# Editing an antibody Fv against a helix-hairpin-helix domain

The starting design is an antibody Fv set against a Streptococcaceae protein containing a class 1 helix-hairpin-helix DNA-binding motif. Its heavy chain lies along the target's K29–S40 helix and reaches E52–G55, while its light chain covers I26, R30 and K59–L64. All structures and binding effects here are computed and would need experimental confirmation.

Target: MRLTSTTGKLNINKASLSELQEISGIGAKRAQDIIDTRDSRGGFKKLEDLKEVSGIGEKTLERLKEAIRLD

Starting design: VH: EVQLVESGGGLVQPGGSLRLSCVASGFTFSSFDMNWVRQAPGKGLEWLSYINHNGVNIYYADSVKGRFTISRDNAKNSMYLQMNSLRAEDTAVYYCVRQRGSGDDPPDPSALASWGQGTLVTVSS VL: DIVMTQSPLSLPVTPGEPASISCRSSQSVDFLGFILLDWYLQKPGQSPQLLIYLVSNRASGVPDRFSGSGSGTDFTLKISRVEAEDVGVYYCMQSYQPQTFGQGTRLEIK

Structure prediction before any mutation:
Amino acid sequence: MRLTSTTGKLNINKASLSELQEISGIGAKRAQDIIDTRDSRGGFKKLEDLKEVSGIGEKTLERLKEAIRLD
Amino acid sequence: EVQLVESGGGLVQPGGSLRLSCVASGFTFSSFDMNWVRQAPGKGLEWLSYINHNGVNIYYADSVKGRFTISRDNAKNSMYLQMNSLRAEDTAVYYCVRQRGSGDDPPDPSALASWGQGTLVTVSS
Amino acid sequence: DIVMTQSPLSLPVTPGEPASISCRSSQSVDFLGFILLDWYLQKPGQSPQLLIYLVSNRASGVPDRFSGSGSGTDFTLKISRVEAEDVGVYYCMQSYQPQTFGQGTRLEIK
């Protein structure tokens, strides 16, 4: 089971490297990129902030939103 | 016009060091991810290192990890590759490569769309 | 690392005839539904140039005689009618993990 919280969505500001990799299509490189970006900015304030991560644009973000949330 | 100009190549002895530079023009450098790719004489392409637009994400190929350091200075539109502990197998043309991005196309974090002319590094006694 | 395996490594072609180059990845290169597989051409004496990105999208200025396809871990670049200007070395590349290139396929006119 790759789900960790309410309705199975992963909190993007709290997810670990291993939890991020449980998302289908997210490998170690992308997971580390997400964490590094999160840390450099002090957390994501909105899901659209994820577009700062290389390879995350409008279409990939829409797919990623199926697996993540922001509290 | 997008331009990427590498410099700093030359002849160096094994164990020596070189610093390569790439100066960019014709685009907003600070908005693009950058890469180094090399090609040994008569051989194929080998990706070496990546640095994202703000320098937060950096990766290296295993062949150079611990010996090479990528960096960028967005104020100078420049990217660098510090190469230490050079070996004969590091002899190659080194390319500065801009990664392609697009607002309306599928995300393109992988496409290496713009390449410099390359700078030759020769490691020989 | 993901190993990219190209076939053939040498491809002599008669002008006007089709050509096909195979590329296989050692594992999936699927990033959130996008297959991170690109093709590059290095013409003699030149820097490499992007031909195809995300399996099948032609880069700007690339003639429509070039096409890419594939699924899973098996990918193909096709040239419907080879021209003299197509001579060079073709590389596939993945960027799902730190980028790796295939070995290259040298296309030559025979």
């Amino acid at each position: 089971m790759r789900l960790t919280s309410t309705t199975g969505k992963l909190n993007i500001n709290k997810a670990s490297l291993s939890e991020l990799q449980e998302i289908s299509g997210i490998g170690a490189k992308r997971a580390q990129d997400i964490i590094d970006t999160r840390d450099s900015r002090g957390g994501f304030k909105k899901l659209e902030d994820l577009k700062e991560v290389s390879g995350i644009g409008e279409k990939t973000l829409e797919r990623l939103k199926e697996a993540i949330r922001l509290d | 016009e997008v331009q990427l100009v590498e410099s700093g190549g030359g002849l160096v002895q094994p164990g020596g060091s070189l610093r390569l530079s790439c100066v960019a023009s014709g685009f907003t450098f600070s908005s693009f991810d950058m890469n180094w790719v090399r090609q040994a004489p008569g051989k194929g392409l080998e990706w070496l290192s990546y640095i994202n637009h703000n320098g937060v994400n950096i990766y290296y190929a295993d062949s150079v990890k611990g010996r090479f350091t990528i960096s960028r200075d967005n104020a100078k539109n420049s990217m660098y590759l510090q190469m230490n502990s050079l070996r004969a197998e590091d002899t190659a043309v080194y390319y500065c490569v801009r990664q392609r991005g697009s607002g309306d196309d599928p995300p393109d974090p992988s496409a290496l769309a713009s390449w410099g002319q390359g700078t030759l590094v020769t490691v020989s006694s | 690392d993901i190993v990219m395996t190209q076939s053939p490594l040498s491809l002599p072609v008669t002008p006007g005839e089709p050509a096909s180059i195979s590329c296989r990845s050692s594992q999936s290169v699927d990033f959130l539904g996008f297959i991170l597989l690109d093709w590059y051409l290095q013409k003699p004496g030149q820097s490499p140039q992007l031909l195809i990105y995300l399996v099948s999208n032609r880069a700007s200025g690339v003639p429509d005689r070039f096409s890419g396809s594939g699924s899973g871990t098996d990918f193909t670049l096709k040239i419907s009618r080879v021209e003299a200007e197509d001579v060079g070395v073709y590389y596939c590349m993945q960027s799902y993990q730190p980028q790796t290139f295939g070995q290259g396929t040298r296309l030559e006119i025979k």

Binder residues carry H: or L:, and target residues have no prefix. Numbering is sequential along each chain. The baseline is the best design so far.

## CDR-H2 and CDR-L1 contacts

The first variant pairs H:Y59Q with L:F31V. H:Y59 rests against and hydrogen-bonds to K29 and D33, while L:F31 sits among I26, R30, G55 and T60. Predicted affinity sinks far below the baseline. No reliable pose emerges, perhaps because neither smaller side chain covers the same surface.

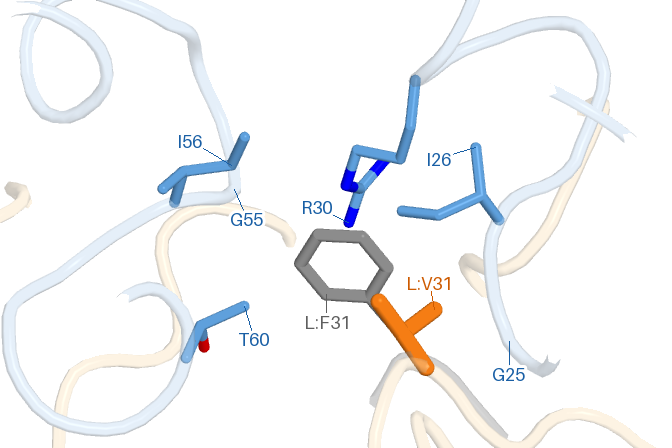
L:F31V near I26, R30, G55 and T60, with the old side chain gray, the new one orange and target residues blue. Dashes in these pictures mark polar contacts in a single prediction; the text goes by what most predictions agree on, which may be fewer bonds.

Next come H:D33H and H:N57Y. H:D33 hydrogen-bonds to S54, and H:N57 lies against the target's D33 while bonding to D36. The result is predicted to be a much looser binder. Its placement is uncertain; rings may fit poorly where compact polar groups sit.

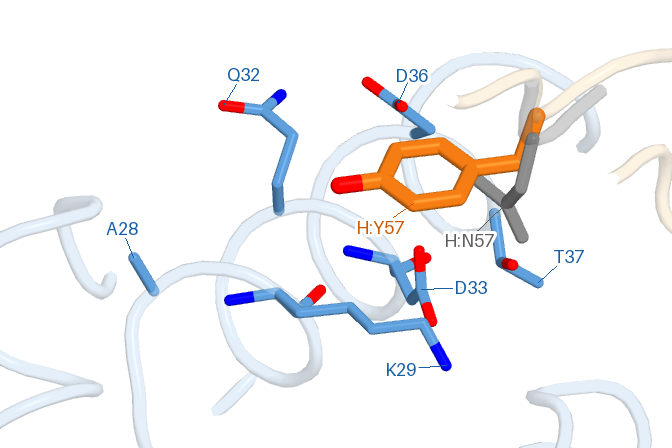
H:N57Y, overlaid on the earlier pose, near D33, D36 and T37.

H:Y59F and L:F31L revisit the aromatics at K29 and R30, joined by L:L36K, whose leucine only grazes R30. Binding-wise, the variant is computed to be severely impaired, with no dependable pose. Phenylalanine lacks the hydrogen-bonding hydroxyl and lysine brings positive charge near R30, so either could contribute.

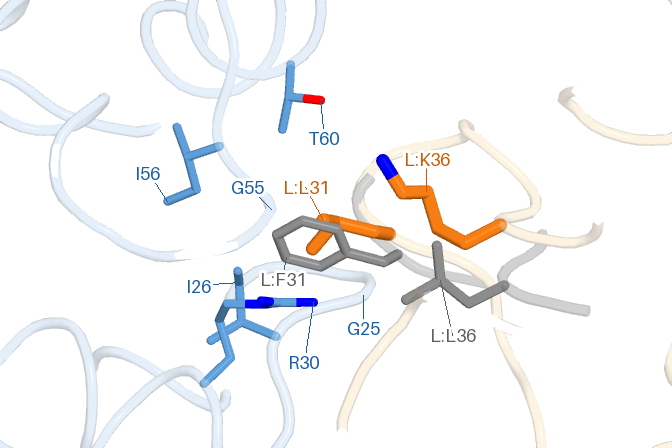
L:F31L and L:L36K near I26, R30, G55 and T60.

H:N57Y, at the D36 contact, now accompanies L:L32I. L:L32 nestles against I26, T60 and L64, and its backbone bonds to R63. Modelled binding is far weaker than the baseline's. The pose is unresolved, and the shared H:N57Y edit is a suspect, though it is never tested alone.

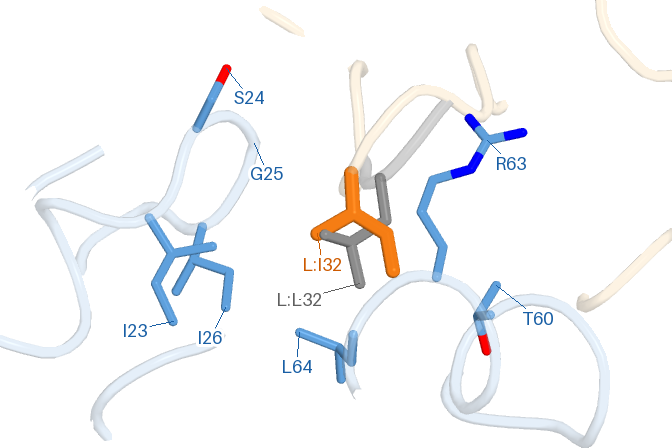
L:L32I near I26, T60, R63 and L64.

## The light chain around I26 and R30

L:L36G and L:Y96G remove side chains that skim R30 and, for the tyrosine, G25–G27. Expected affinity drops far below the baseline. The complex has no settled arrangement, suggesting that lightly touching residues can still support loop shape.

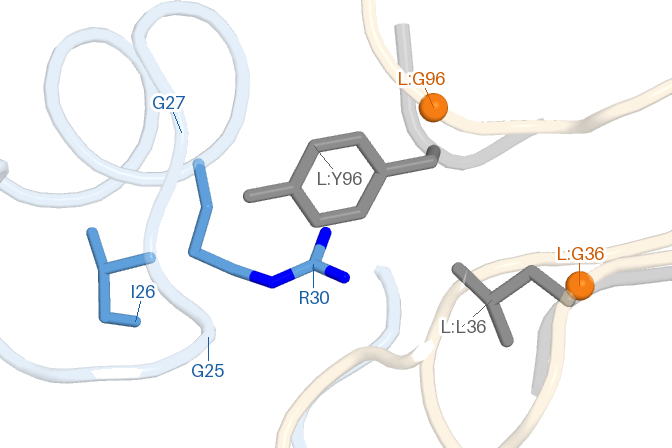
L:Y96G and L:L36G near G25, I26, G27 and R30.

L:L32I, in the I26/T60/L64 patch, is combined with L:L36F at the edge of R30. The predicted result is a looser binder, again without a trustworthy pose. Both edits stay hydrophobic, so shape may matter as much as greasiness.

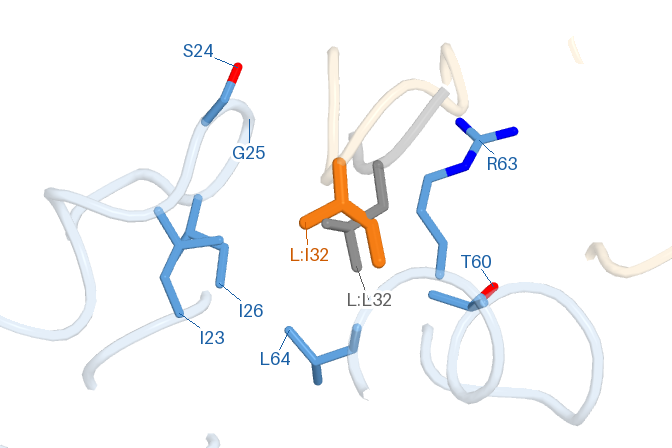
L:L32I beside I26, T60 and L64.

H:N57Q lengthens the amide that bonds to D36, and L:L32E replaces the leucine against I26 and L64. Computed binding is greatly impaired and the placement unclear. A carboxylate plausibly suits that nonpolar patch poorly, even with R63 nearby.

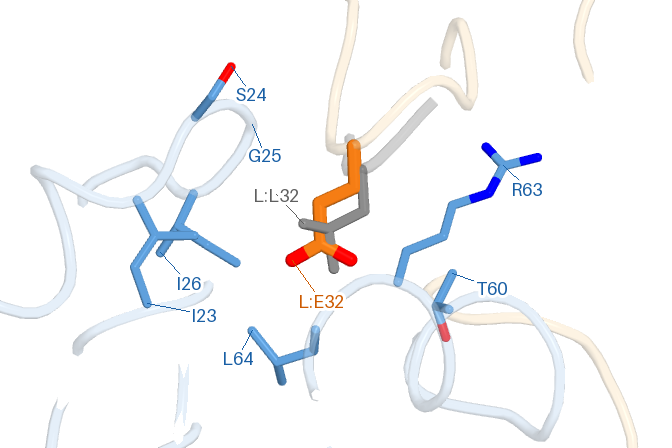
L:L32E, overlaid on the earlier pose, near I26, R63 and L64.

L:D30N, L:L36Y and L:Y96H alter faint contacts with G25, R30 and G25–G27. Predicted binding is weaker than the baseline's. The pose shifts: L:Y36 bonds to the G55 backbone, L:H96 only brushes R30, and H:D33 loses S54. The new bonds apparently do not repay the rearrangement.

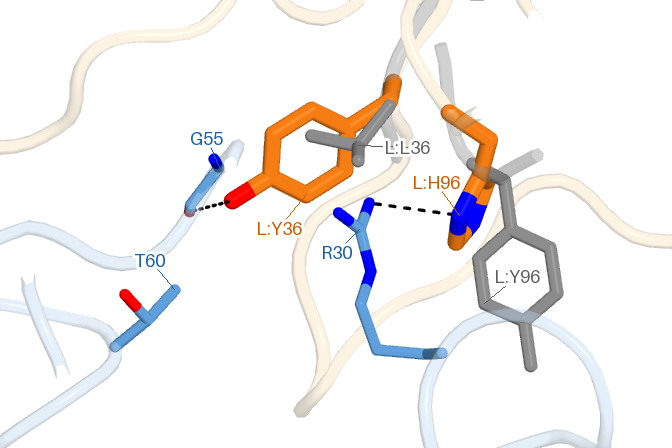
L:Y96H and L:L36Y near R30, G55 and T60, with the old binder overlaid on the new pose.

L:L32V shortens the leucine against I26, L:S95P changes a residue whose backbone bonds to R30, and L:Y96G strips the ring near G27. Affinity is predicted to fall below the baseline. No pose is well defined; proline beside glycine may reshape CDR-L3.

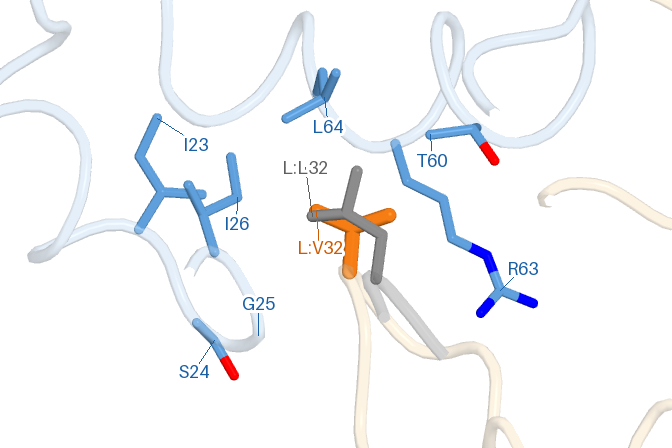
L:L32V near I26, T60 and L64.

## The heavy chain along D36–S54

H:D33Q replaces the partner of S54, while L:L36G removes the leucine bordering R30. The model gives a far looser binder with an uncertain pose. Both edited positions also feature in earlier losses, so the cause cannot be assigned.

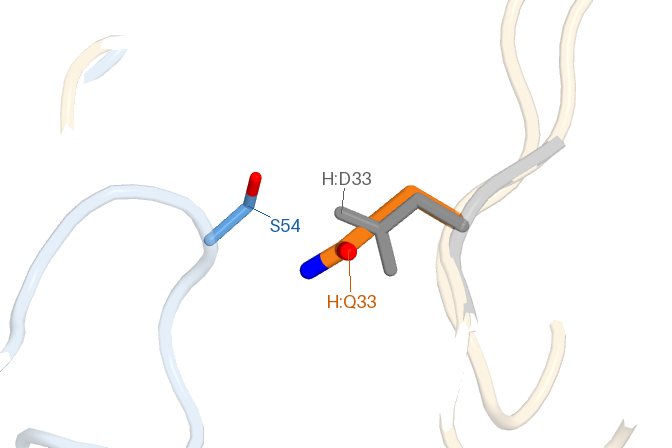
H:D33Q, overlaid on the earlier pose, near S54.

H:H53Y changes a histidine bonded to the E52 backbone, and H:G101A a glycine with no steady target contact. Binding-wise, the variant is predicted to be greatly improved, and it becomes the baseline. H:Y53 keeps the bond and H:A101 still makes no steady contact, but H:P106 now meets G55, L:L32 meets G25 and L:Y96 meets G27. Alanine may stiffen CDR-H3, or tyrosine may seat the Fv better.

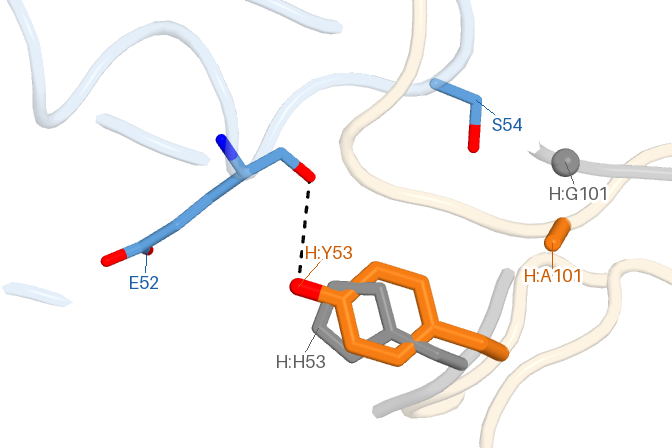
H:H53Y and H:G101A, shown with E52 and S54.

H:V56I enlarges a valine against D36 and S40, and L:Q97D replaces a glutamine bonded to the K29 backbone. Modelled binding is stronger than the baseline's, and both edits carry forward. H:I56 keeps the same partners, L:D97 merely skims A28 and K29, and the H:P106–G55 and L:F31–I26 contacts lapse. The contacts do not explain the gain, though fuller packing or attraction to K29 might.

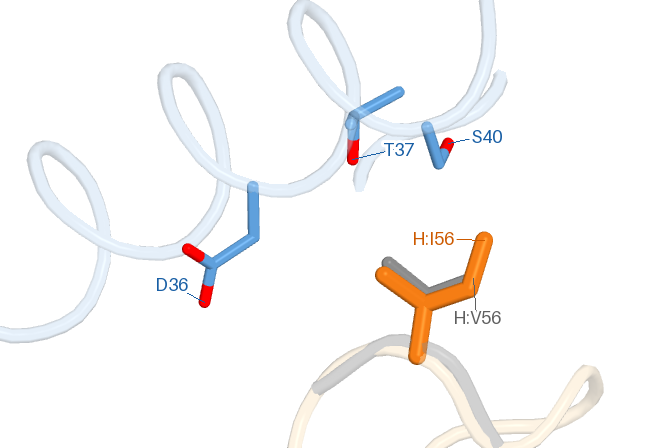
H:V56I near D36, T37 and S40.

H:Y50D, H:D105L and L:G33E follow. H:Y50 touches K29 and bonds to S54, H:D105 hydrogen-bonds along the backbone of G57, K59 and T60, and L:G33 grazes R63. Predicted affinity sinks far below the baseline. H:D50 and L:E33 form salt bridges with K29 and R63, but H:L105 loses contact, the pose shifts, and H:Y53 and H:Y59 lose hydrogen bonds. Exposed charge pairs seem a poor trade for that network.

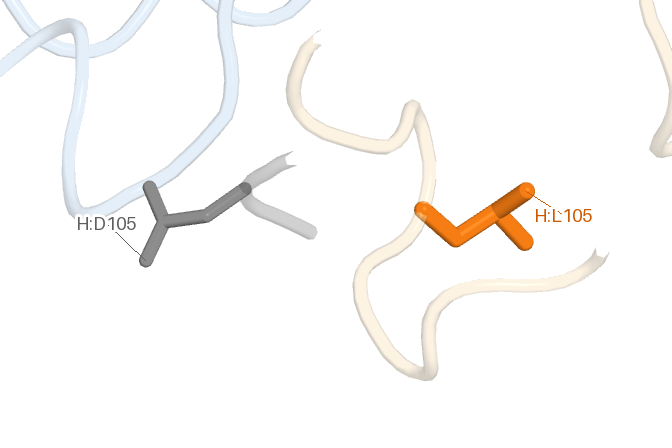
H:D105L, with the old binder overlaid on the new pose and no target residue close enough to draw.

H:N52Y and L:D30N replace residues just brushing S54 and G25. The result is expected to bind more loosely than the baseline. H:Y52 gains contacts with D33, V53 and S54, but H:I56 leaves D36, H:N57 leaves D33, and H:R100 approaches the like-charged R30. The ring may displace its neighbors, although L:D30N also appears in an earlier loss.

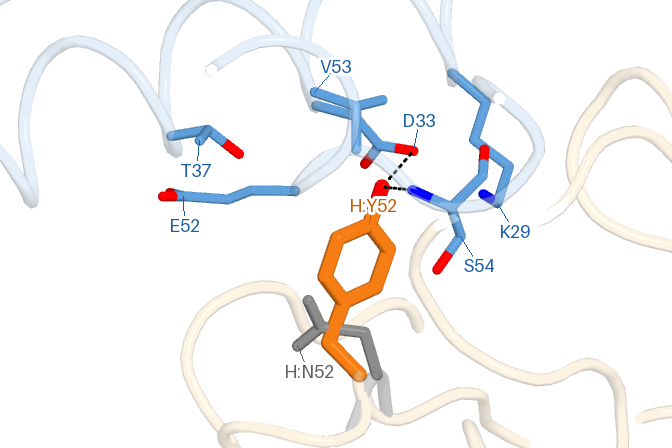
H:N52Y near D33, V53 and S54.

## CDR-H3 and the light chain around G55–T60

In H:P106D, L:F34D and L:D97N, the proline grazes G55 and T60, the phenylalanine lies against K59 and T60, and the aspartate skims A28 and K29. Computed binding is impaired. L:D34 retains only a faint T60 contact, L:N97 stays peripheral, H:D106 makes no steady contact, and H:D105 loses its bonds to G57 and K59. Aspartate probably cannot replace the ring's packing.

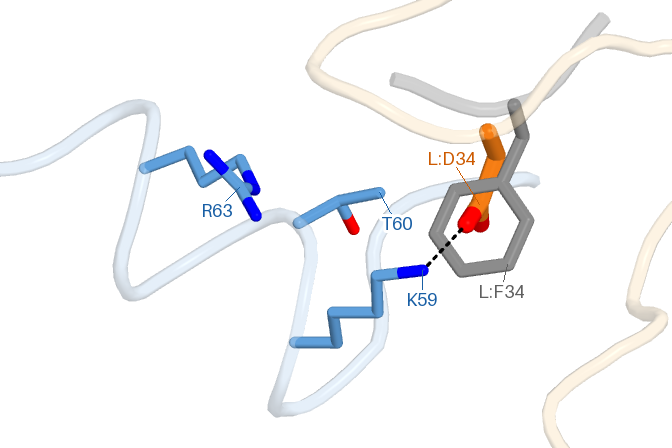
L:F34D near K59, T60 and R63.

H:G103Y and H:P106L alter residues skimming K51, I56 and G57, and G55 and T60, respectively. They come with L:Y96F, whose tyrosine covers G25 and G27 and bonds to the G27 backbone. Predicted binding is stronger than the baseline's, and all three edits are kept. H:Y103 rests on G55, H:L106 has no steady contact, and L:F96 keeps its packing without the G27 bond. H:A101 now bonds backbone to backbone with G55, H:Y50 bonds to K29, and H:D104 takes over from H:D105 along G57–K59. A reseated CDR-H3 may explain the gain.

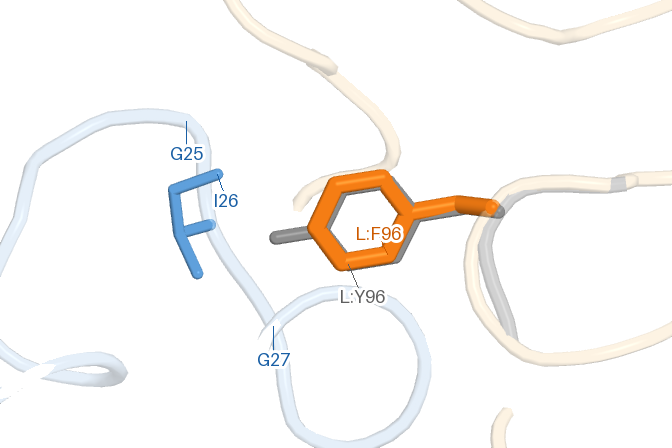
L:Y96F near G25, I26 and G27.

## What the target wants

The best design carries H:H53Y, H:V56I, H:G101A, H:G103Y, H:P106L, L:Y96F and L:Q97D. It is predicted to bind far better than the start, with a confidently modelled interface.

Final design: VH: EVQLVESGGGLVQPGGSLRLSCVASGFTFSSFDMNWVRQAPGKGLEWLSYINYNGINIYYADSVKGRFTISRDNAKNSMYLQMNSLRAEDTAVYYCVRQRASYDDLPDPSALASWGQGTLVTVSS VL: DIVMTQSPLSLPVTPGEPASISCRSSQSVDFLGFILLDWYLQKPGQSPQLLIYLVSNRASGVPDRFSGSGSGTDFTLKISRVEAEDVGVYYCMQSFDPQTFGQGTRLEIK

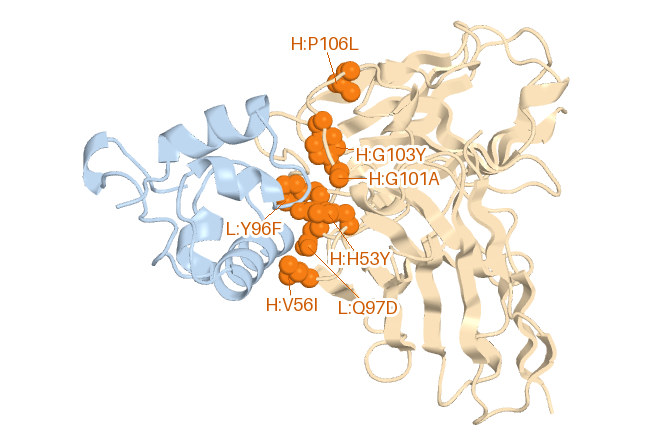
The final complex, with the target pale blue, the binder pale orange and changed side chains as orange spheres.

Because edits come in groups, individual preferences remain inferences. The predictions favor aromatic rings over the glycine-containing loops and the long basic side chains: L:F96 at G25 and G27, L:F31 and H:Y103 at G55, and L:F34 at K59. They favor leucine at L:32 against I26 and T60, and isoleucine at H:56 against D36 and S40.

Tyrosines at H:50, H:53 and H:59 combine packing with hydrogen bonds to K29, E52 and D33. Compact polar residues suit H:33 and H:57, and a CDR-H3 aspartate suits the backbone around K59.

The predictions discourage shrinking the contact aromatics, putting glycine at L:36 or L:96, adding rings at H:52 or H:57, and trading packing or backbone hydrogen bonds for salt bridges.